The target is a PHP domain-containing protein from the Terrabacteria group, possibly a single domain of it. The site is rich in arginines, interspersed with acidic loop residues and hydrophobic patches. The binder is a 63-residue, three-helix minibinder. Nothing here is measured in the laboratory: all structures and outcomes are computed.

Target sequence: MTAPESSSQSDSTPRTGAIDLHTHTTASDGLLSPASLVHEASRRGIAVLGITDHDTLDGLAGAELTAAATAVTLVPGVELSTTIQGPEIHILGYFVNRHDPMLVERLASLARDRVHRITNVVRLLNDAGYAVDLDAMLVQADEGSIGRPHVARALIELGAASDMNDAFTRFLRRGTVGWAPRSPFTAEEAVGMLLDNGAIPVLAHPFSTRDVEGTVNRLVPAGLRGLEVYYGEYDDAQQRELLETALHHRLIPTGGSDFHGPRFRDGRDLGTVDVPAAVWEQLLALRPD

Starting binder, the initial lead: MSIDIKSIKVFSEAQNFLMKNYKEGNISEKQVYKLLVRLDDLFDQEEDDELSDFYSAIKKYLK

Here is the predicted structure of the unmutated complex.
Amino acid sequence: MTAPESSSQSDSTPRTGAIDLHTHTTASDGLLSPASLVHEASRRGIAVLGITDHDTLDGLAGAELTAAATAVTLVPGVELSTTIQGPEIHILGYFVNRHDPMLVERLASLARDRVHRITNVVRLLNDAGYAVDLDAMLVQADEGSIGRPHVARALIELGAASDMNDAFTRFLRRGTVGWAPRSPFTAEEAVGMLLDNGAIPVLAHPFSTRDVEGTVNRLVPAGLRGLEVYYGEYDDAQQRELLETALHHRLIPTGGSDFHGPRFRDGRDLGTVDVPAAVWEQLLALRPD
Amino acid sequence: MSIDIKSIKVFSEAQNFLMKNYKEGNISEKQVYKLLVRLDDLFDQEEDDELSDFYSAIKKYLK
């Protein structure tokens, strides 16, 4: 077995521990709290940890507090989800300023867009004779976490639907009485939002776009600065292809595991993707003053 | 139809699996609804491969 030697082995260069720039906590859909994730990174000897929860900065304060007592260098980040039709595009942001009121307001605005959609869904159901109580639903959910599953729960509680699947099939999916579209949020807007904050925007797991070159060609003029090359699901040939794309477009070739918790995904354990030390050096060179 | 039968089946199975684990006390209410919202976002965006991958990951974690 020869793969493990790729971590942290360098000749005369000062040794750095592992680098993992793509992780999730319970602030979004990960299974470890921010503190637990930092402790686990520390136990594994990870030197640089990026926390990149979906559409929120809420995990960063606890992670920063915990990291201060460890040797882990925390990279504050976010992973922004887009809402355009077609393959979902995620934009990572590194060195986010979580105290910037502009970024905080933009994330709150995206959260309000989710609430607005759910308000429209509930109004459509009310108009159709189903007495779903929007205010009661909003009390039960955090603003940024509300979605159609909460409406489905309300329909089940009313006795209108027998279970979650029934609620979606009869009331919530496209073509039903309760269908309402989401407000669009484009990858270009996500890149711009991060640049306005001074963060470094990076295209996550690029093969998920199903048109890497087309997506990069759209996003480079918008200010994209990096491309995730070293990703746990990518083999050597895929990483070489993405590295060539990154070099051609002068993008930083970043990397991470996309860790969500122990055994969350096969082969995607914390700190197990070989991210070259040069990646960290390039990110530091772009870090806002 | 913008959603195929396979994607509907995967979505339905994932919802049932999550709700079963919640009712059995294996996952908190707050966390199960975060996962259900993520699952629905993938379904709503017609991200069929990612939907299947997400379900597989959840099954391995809660197994």
């Amino acid at each position: 077995m020869t793969a493990p030697e790729s971590s942290s082995q360098s000749d005369s260069t000062p040794r750095t521990g592992a680098i993992d720039l793509h992780t999730h906590t319970t602030a979004s859909d990960g299974l470890l709290s921010p503190a637990s994730l930092v402790h686990e990174a520390s136990r594994r000897g990870i030197a640089v940890l990026g926390i990149t929860d979906h559409d929120t900065l809420d995990g960063l304060a606890g992670a920063e507090l915990t990291a201060a007592a460890t040797a882990v260098t925390l990279v504050p980040g976010v992973e922004l989800s887009t809402t355009i039709q077609g393959p979902e595009i995620h934009i990572l942001g590194y060195f986010v300023n979580r105290h910037d009121p502009m970024l905080v307001e933009r994330l709150a605005s995206l959260a309000r867009d989710r609430v607005h959609r759910i308000t429209n869904v509930v109004r459509l159901l009310n108009d159709a004779g189903y007495a779903v109580d929007l205010d009661a639903m909003l009390v039960q959910a955090d603003e940024g976490s509300i979605g159609r599953p909460h409406v489905a729960r309300a329909l089940i509680e009313l006795g209108a639907a027998s279970d979650m699947n029934d609620a979606f099939t009869r009331f919530l999916r496209r073509g039903t009485v309760g269908w309402a579209p989401r407000s669009p949020f484009t990858a270009e807007e996500a890149v711009g939002m991060l640049l306005d904050n001074g963060a470094i925007p990076v295209l996550a797991h690029p093969f998920s776009t199903r048109d890497v070159e087309g997506t990069v060609n759209r996003l480079v003029p918008a200010g994209l600065r990096g491309l995730e090359v070293y990703y746990g699901e990518y083999d050597d040939a895929q990483q070489r292809e993405l590295l060539e794309t990154a070099l051609h477009h002068r993008l930083i070739p970043t990397g991470g595991s996309d860790f969500h918790g122990p055994r969350f995904r096969d082969g995607r354990d914390l700190g197990t993707v070989d991210v070259p030390a040069a990646v960290w050096e390039q990110l530091l060179a772009l870090r806002p003053d | 139809m913008s959603i195929d039968i396979k994607s509907i089946k995967v979505f339905s199975e994932a919802q049932n699996f999550l709700m079963k684990n919640y009712k059995e006390g294996n996952i908190s209410e707050k966390q199960v609804y975060k996962l259900l919202v993520r699952l629905d976002d993938l379904f709503d965006q017609e991200e069929d491969d990612e939907l299947s991958d997400f379900y597989s990951a959840i099954k391995k974690y809660l197994k």

The first design combines Ile8→Thr and Gln15→Arg in binder helix 1, where Ile8 grazes target Arg173 and Gln15 rests on target Met164 and Phe168. The variant is predicted to bind far worse. Thr8 makes no steady contact, and Arg15 adds a hydrogen bond to target Asn165 while binder Ser12 loses one. Extra positive charge may suit this basic surface poorly, but neither mutation is isolated.

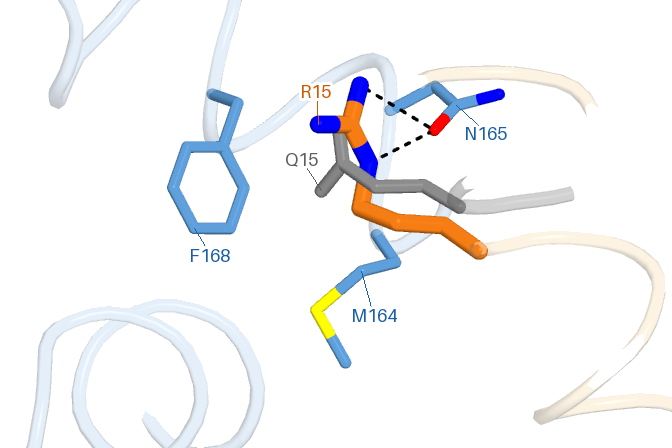
Gln15→Arg beside target Met164, Asn165 and Phe168, with the old side chain gray, the new one orange and target residues blue. These views use one predicted model apiece and draw its polar contacts as dashes; the text counts only contacts that most of the models share.

Glu29→Arg and Lys34→Arg alter helix 2, where Glu29 forms a salt bridge with target Arg153 and Lys34 hydrogen-bonds to the target Thr26 backbone. Engineered into the current lead, they preserve predicted binding. Arg34 keeps the backbone bond and adds packing on target Ala27. Arg29 loses the bridge, which therefore seems dispensable.

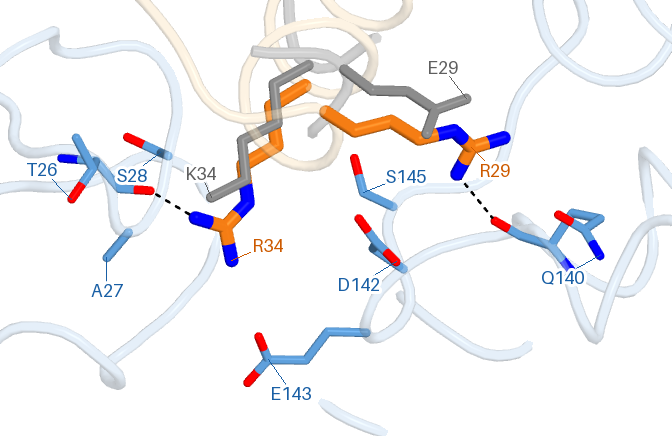
Lys34→Arg and Glu29→Arg near target Thr26, Ala27 and Gln140.

Glu29→Tyr is paired with Asp40→Arg. Glu29 bridges to target Arg153, while Asp40, midway along helix 2, bridges to target Arg148 and lies against Pro149 and Phe168. The variant looks like a far worse binder in the prediction. It cannot be placed reliably, so its contacts are unknown, though repulsion between Arg40 and target Arg148 is plausible.

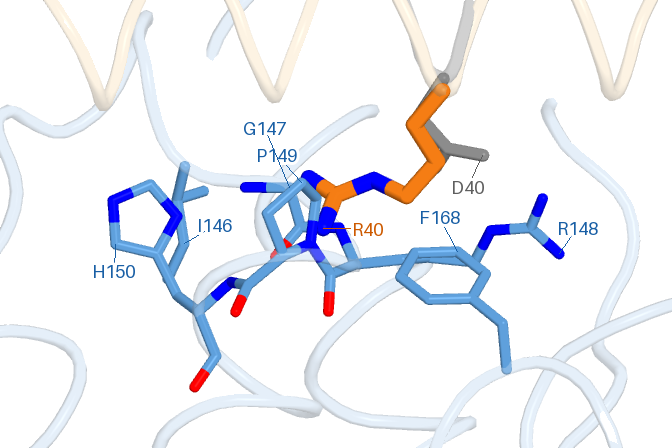
Asp40→Arg, overlaid on the earlier pose, beside target Arg148, Pro149 and Phe168.

Ile8→Trp and Gln31→Asn replace a light touch on target Arg173 and a helix 2 hydrogen bond to the target Gly30 backbone. Computationally, the pair seems binding-neutral. Trp8 spreads over target Asn165, Phe168 and Arg173, whereas the shorter Asn31 finds no steady partner. Gain and loss may cancel.

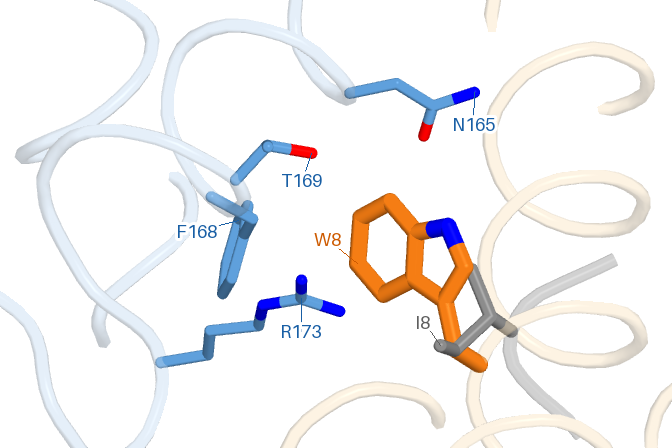
Ile8→Trp beside target Asn165, Phe168 and Arg173.

Tyr33→Leu and Lys34→Ser change neighbours in helix 2. Tyr33 lies against target Pro149, His150 and Arg153, and Lys34 bonds to target Thr26. For this variant, the modelled interface is weaker. Leu33 no longer reaches Arg153 and Ser34 holds no steady contact, so lost reach at either position could be responsible.

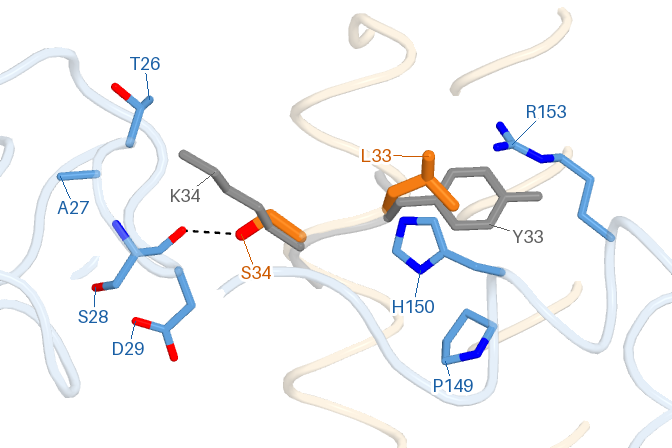
Tyr33→Leu and Lys34→Ser near target Thr26, Pro149, His150 and Arg153.

Glu47→Gln alters a binder loop residue that touches target Pro87 and Glu88 and bonds to the latter's backbone. It comes with Ala57→Gly in helix 3, where alanine meets target Phe264 and Arg265. Together they tighten predicted binding, and both are carried forward in the current lead. Gln47 bonds to the backbones of target Gly86 and Glu88, while Gly57 only brushes Phe264. Removing a negative charge beside Glu88 is a likely benefit, although the two effects are not separated.

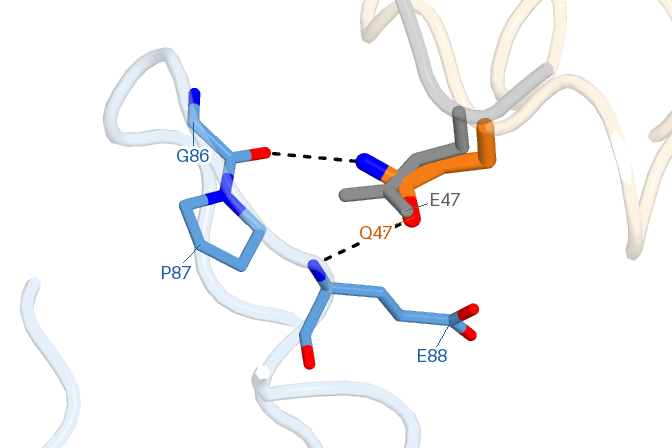
Glu47→Gln beside target Gly86, Pro87 and Glu88.

Asp44→Val and Glu50→Thr replace two acids. Asp44, in helix 2, bridges target Arg117 and Arg148; Glu50, in helix 3, pairs with target Arg268 but sits near Glu88. The variant is expected to be a far worse binder than the current lead. Thr50 hydrogen-bonds to Glu88, and Val44 makes only glancing contacts. The lost salt bridges probably account for the decline.

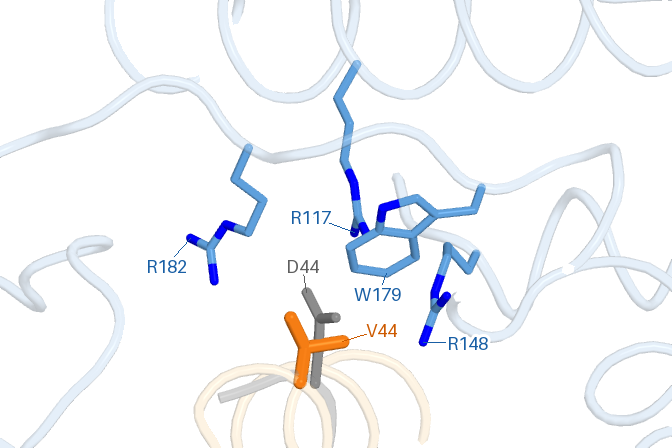
Asp44→Val among target Arg117, Arg148, Trp179 and Arg182.

Phe43→Tyr and Gln45→Met lie late in helix 2, where Phe43 skims target Arg148 and Arg173 and Gln45 leans on target Arg182. They seem neutral for predicted binding. Tyr43 remains peripheral and Met45 shifts to target Thr83, suggesting some tolerance at both positions.

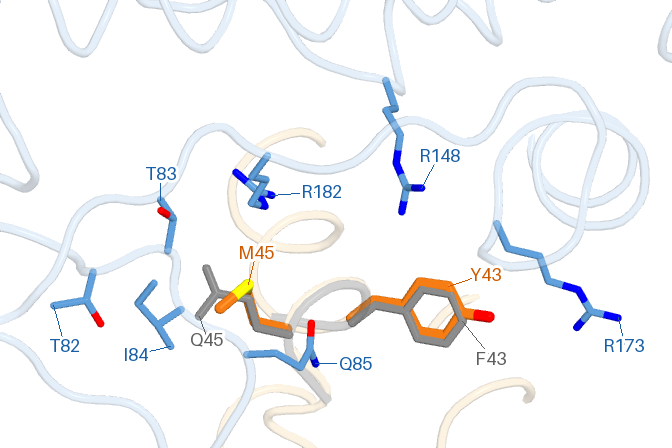
Gln45→Met and Phe43→Tyr near target Thr83, Arg148, Arg173 and Arg182.

Lys34→Val and Val37→Met change the residues that bond to target Thr26 and rest on target Pro149, respectively. The resulting interface is predicted to bind worse. Met37 extends along target Ser145 to Gly147, but Val34 merely touches target Ser28, and binder Gln31 loses its backbone bond. Added packing apparently fails to replace the polar contacts.

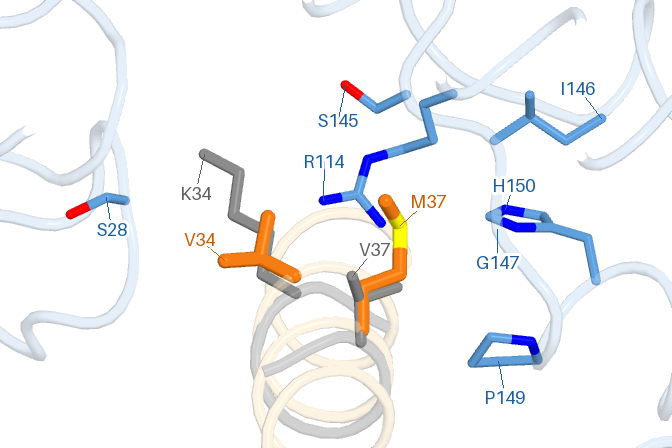
Val37→Met and Lys34→Val near target Ser28, Ser145, Gly147 and Pro149.

Lys34→Ser and Val37→Tyr revisit the same contacts with target Thr26 and Pro149. In the current lead, they greatly loosen modelled binding. Ser34 bonds to the target Ser28 backbone. Tyr37 leaves Pro149 and bonds to target Arg114, which loses its bridge to binder Asp41. The large ring may disrupt that pairing, although Ser34 could also contribute.

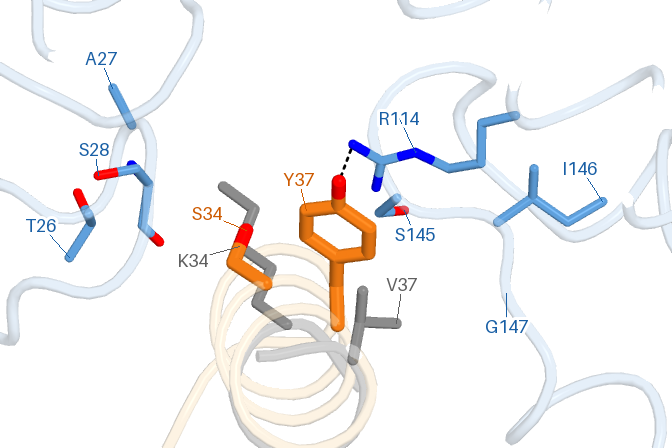
Val37→Tyr and Lys34→Ser near target Ser28, Arg114 and Ser145.

Lys34→Arg accompanies Asp44→Asn, altering the partner of target Thr26 and the acid between target Arg117 and Arg148. The variant looks like a much poorer binder in the model. Arg34 retains its backbone bond, while Asn44 trades both salt bridges for a hydrogen bond to Arg148. Since Arg34 is tolerated in an earlier design and asparagine resembles aspartate in shape, the missing charge is the likely cause.

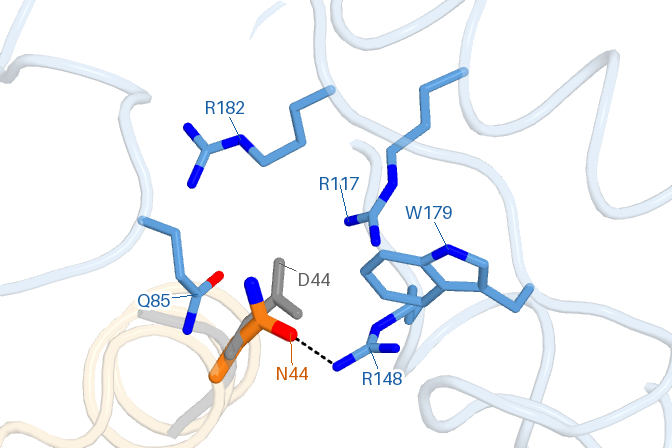
Asp44→Asn among target Arg117, Arg148 and Arg182.

Phe11→Tyr in helix 1 and Tyr61→Arg in helix 3 change aromatic residues resting on target Phe168 and Leu31, respectively. The pair seems to hurt predicted binding severely. Both contacts persist, and Arg61 also reaches target Phe264, so the contacts offer little explanation. Added polarity on these hydrophobic patches may be costly.

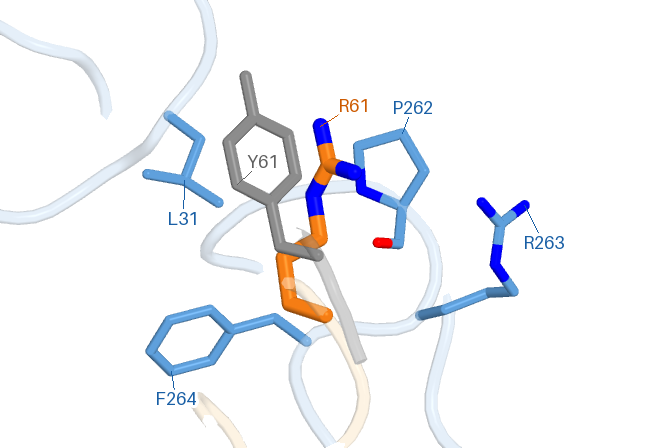
Tyr61→Arg beside target Leu31, Pro262 and Phe264.

Phe11→Trp and Asp40→Glu enlarge two residues touching target Phe168, with Asp40 also engaging target Arg148 and Pro149. For this variant, computed binding is far weaker. Trp11 gains Pro149 and Glu40 adds a bridge to target Arg117, while binder Ser12, Met19 and Asp44 each lose a contact. The extra bulk may unsettle a close fit.

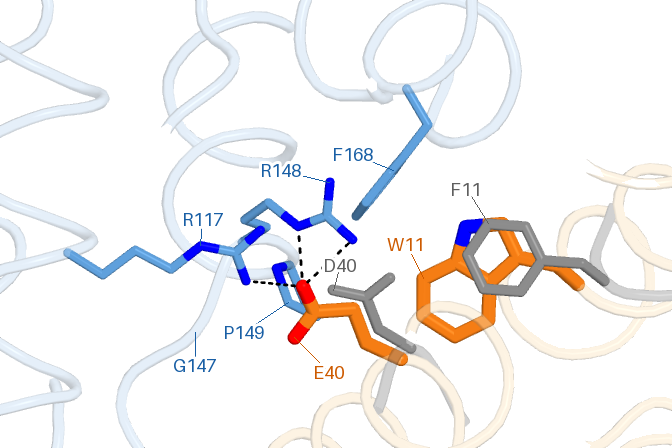
Asp40→Glu and Phe11→Trp near target Arg117, Arg148, Pro149 and Phe168.

Glu29→Ile and Lys60→Asn replace the salt-bridge partners of target Arg153 and Asp266, in helices 2 and 3. Introduced into the current lead, they tighten predicted binding, and both are kept. Ile29 has no steady contact, Asn60 bonds to the target Phe264 backbone, and binder Ile8 settles against target Asn165 and Phe168. Asparagine may suit this arginine-bearing loop better than lysine, but the credit cannot be divided.

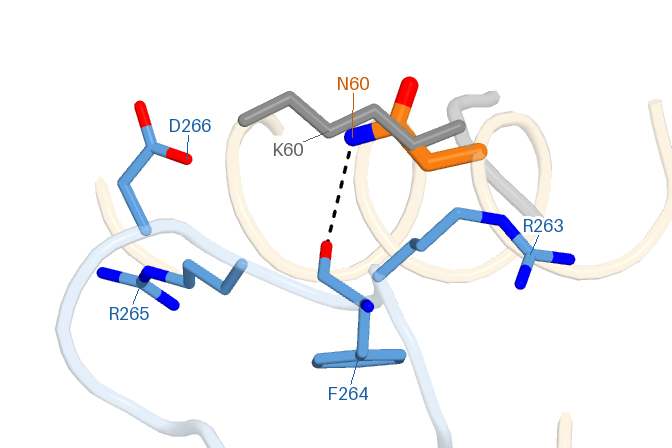
Lys60→Asn beside target Arg263, Phe264, Arg265 and Asp266.

This last design is the best overall. It carries Glu29→Ile, Glu47→Gln, Ala57→Gly and Lys60→Asn, and is predicted to bind better than the starting design, with a confidently modelled interface.

Final binder sequence: MSIDIKSIKVFSEAQNFLMKNYKEGNISIKQVYKLLVRLDDLFDQEQDDELSDFYSGIKNYLK

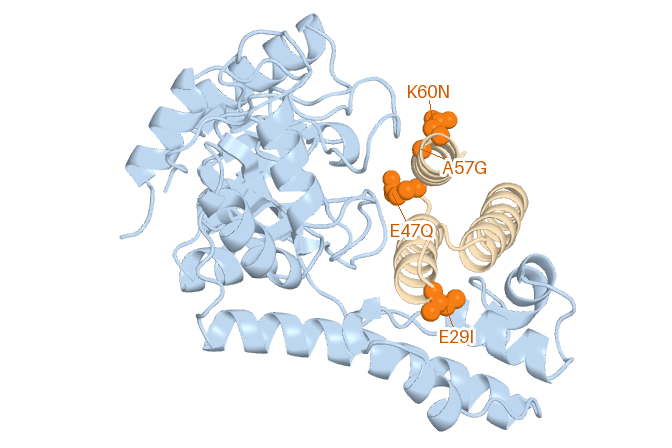
The final complex, with the target pale blue, the binder pale orange and side chains that differ from the start as orange spheres.

Although all mutations are tested in pairs, the predictions favor a clear pattern. Binder helix 2 carries the interface, with Asp40, Asp41 and Asp44 facing target Arg114, Arg117, Arg148 and Arg182, and Arg38 pairing with target Asp29 and Glu88. A long basic side chain at binder position 34 reaches the target Thr26 backbone, while Tyr33 and a compact Val37 cover target Pro149. Binder Phe11 and Tyr61 supply aromatic packing on target Phe168 and Leu31. Neutral amides at binder positions 47 and 60 suit the target's loop backbones, and position 29 needs no acid. The predictions argue against neutralizing Asp44, lengthening or reversing the charge of Asp40, shortening Lys34, or enlarging Phe11 or Val37, even when the replacement makes additional contacts.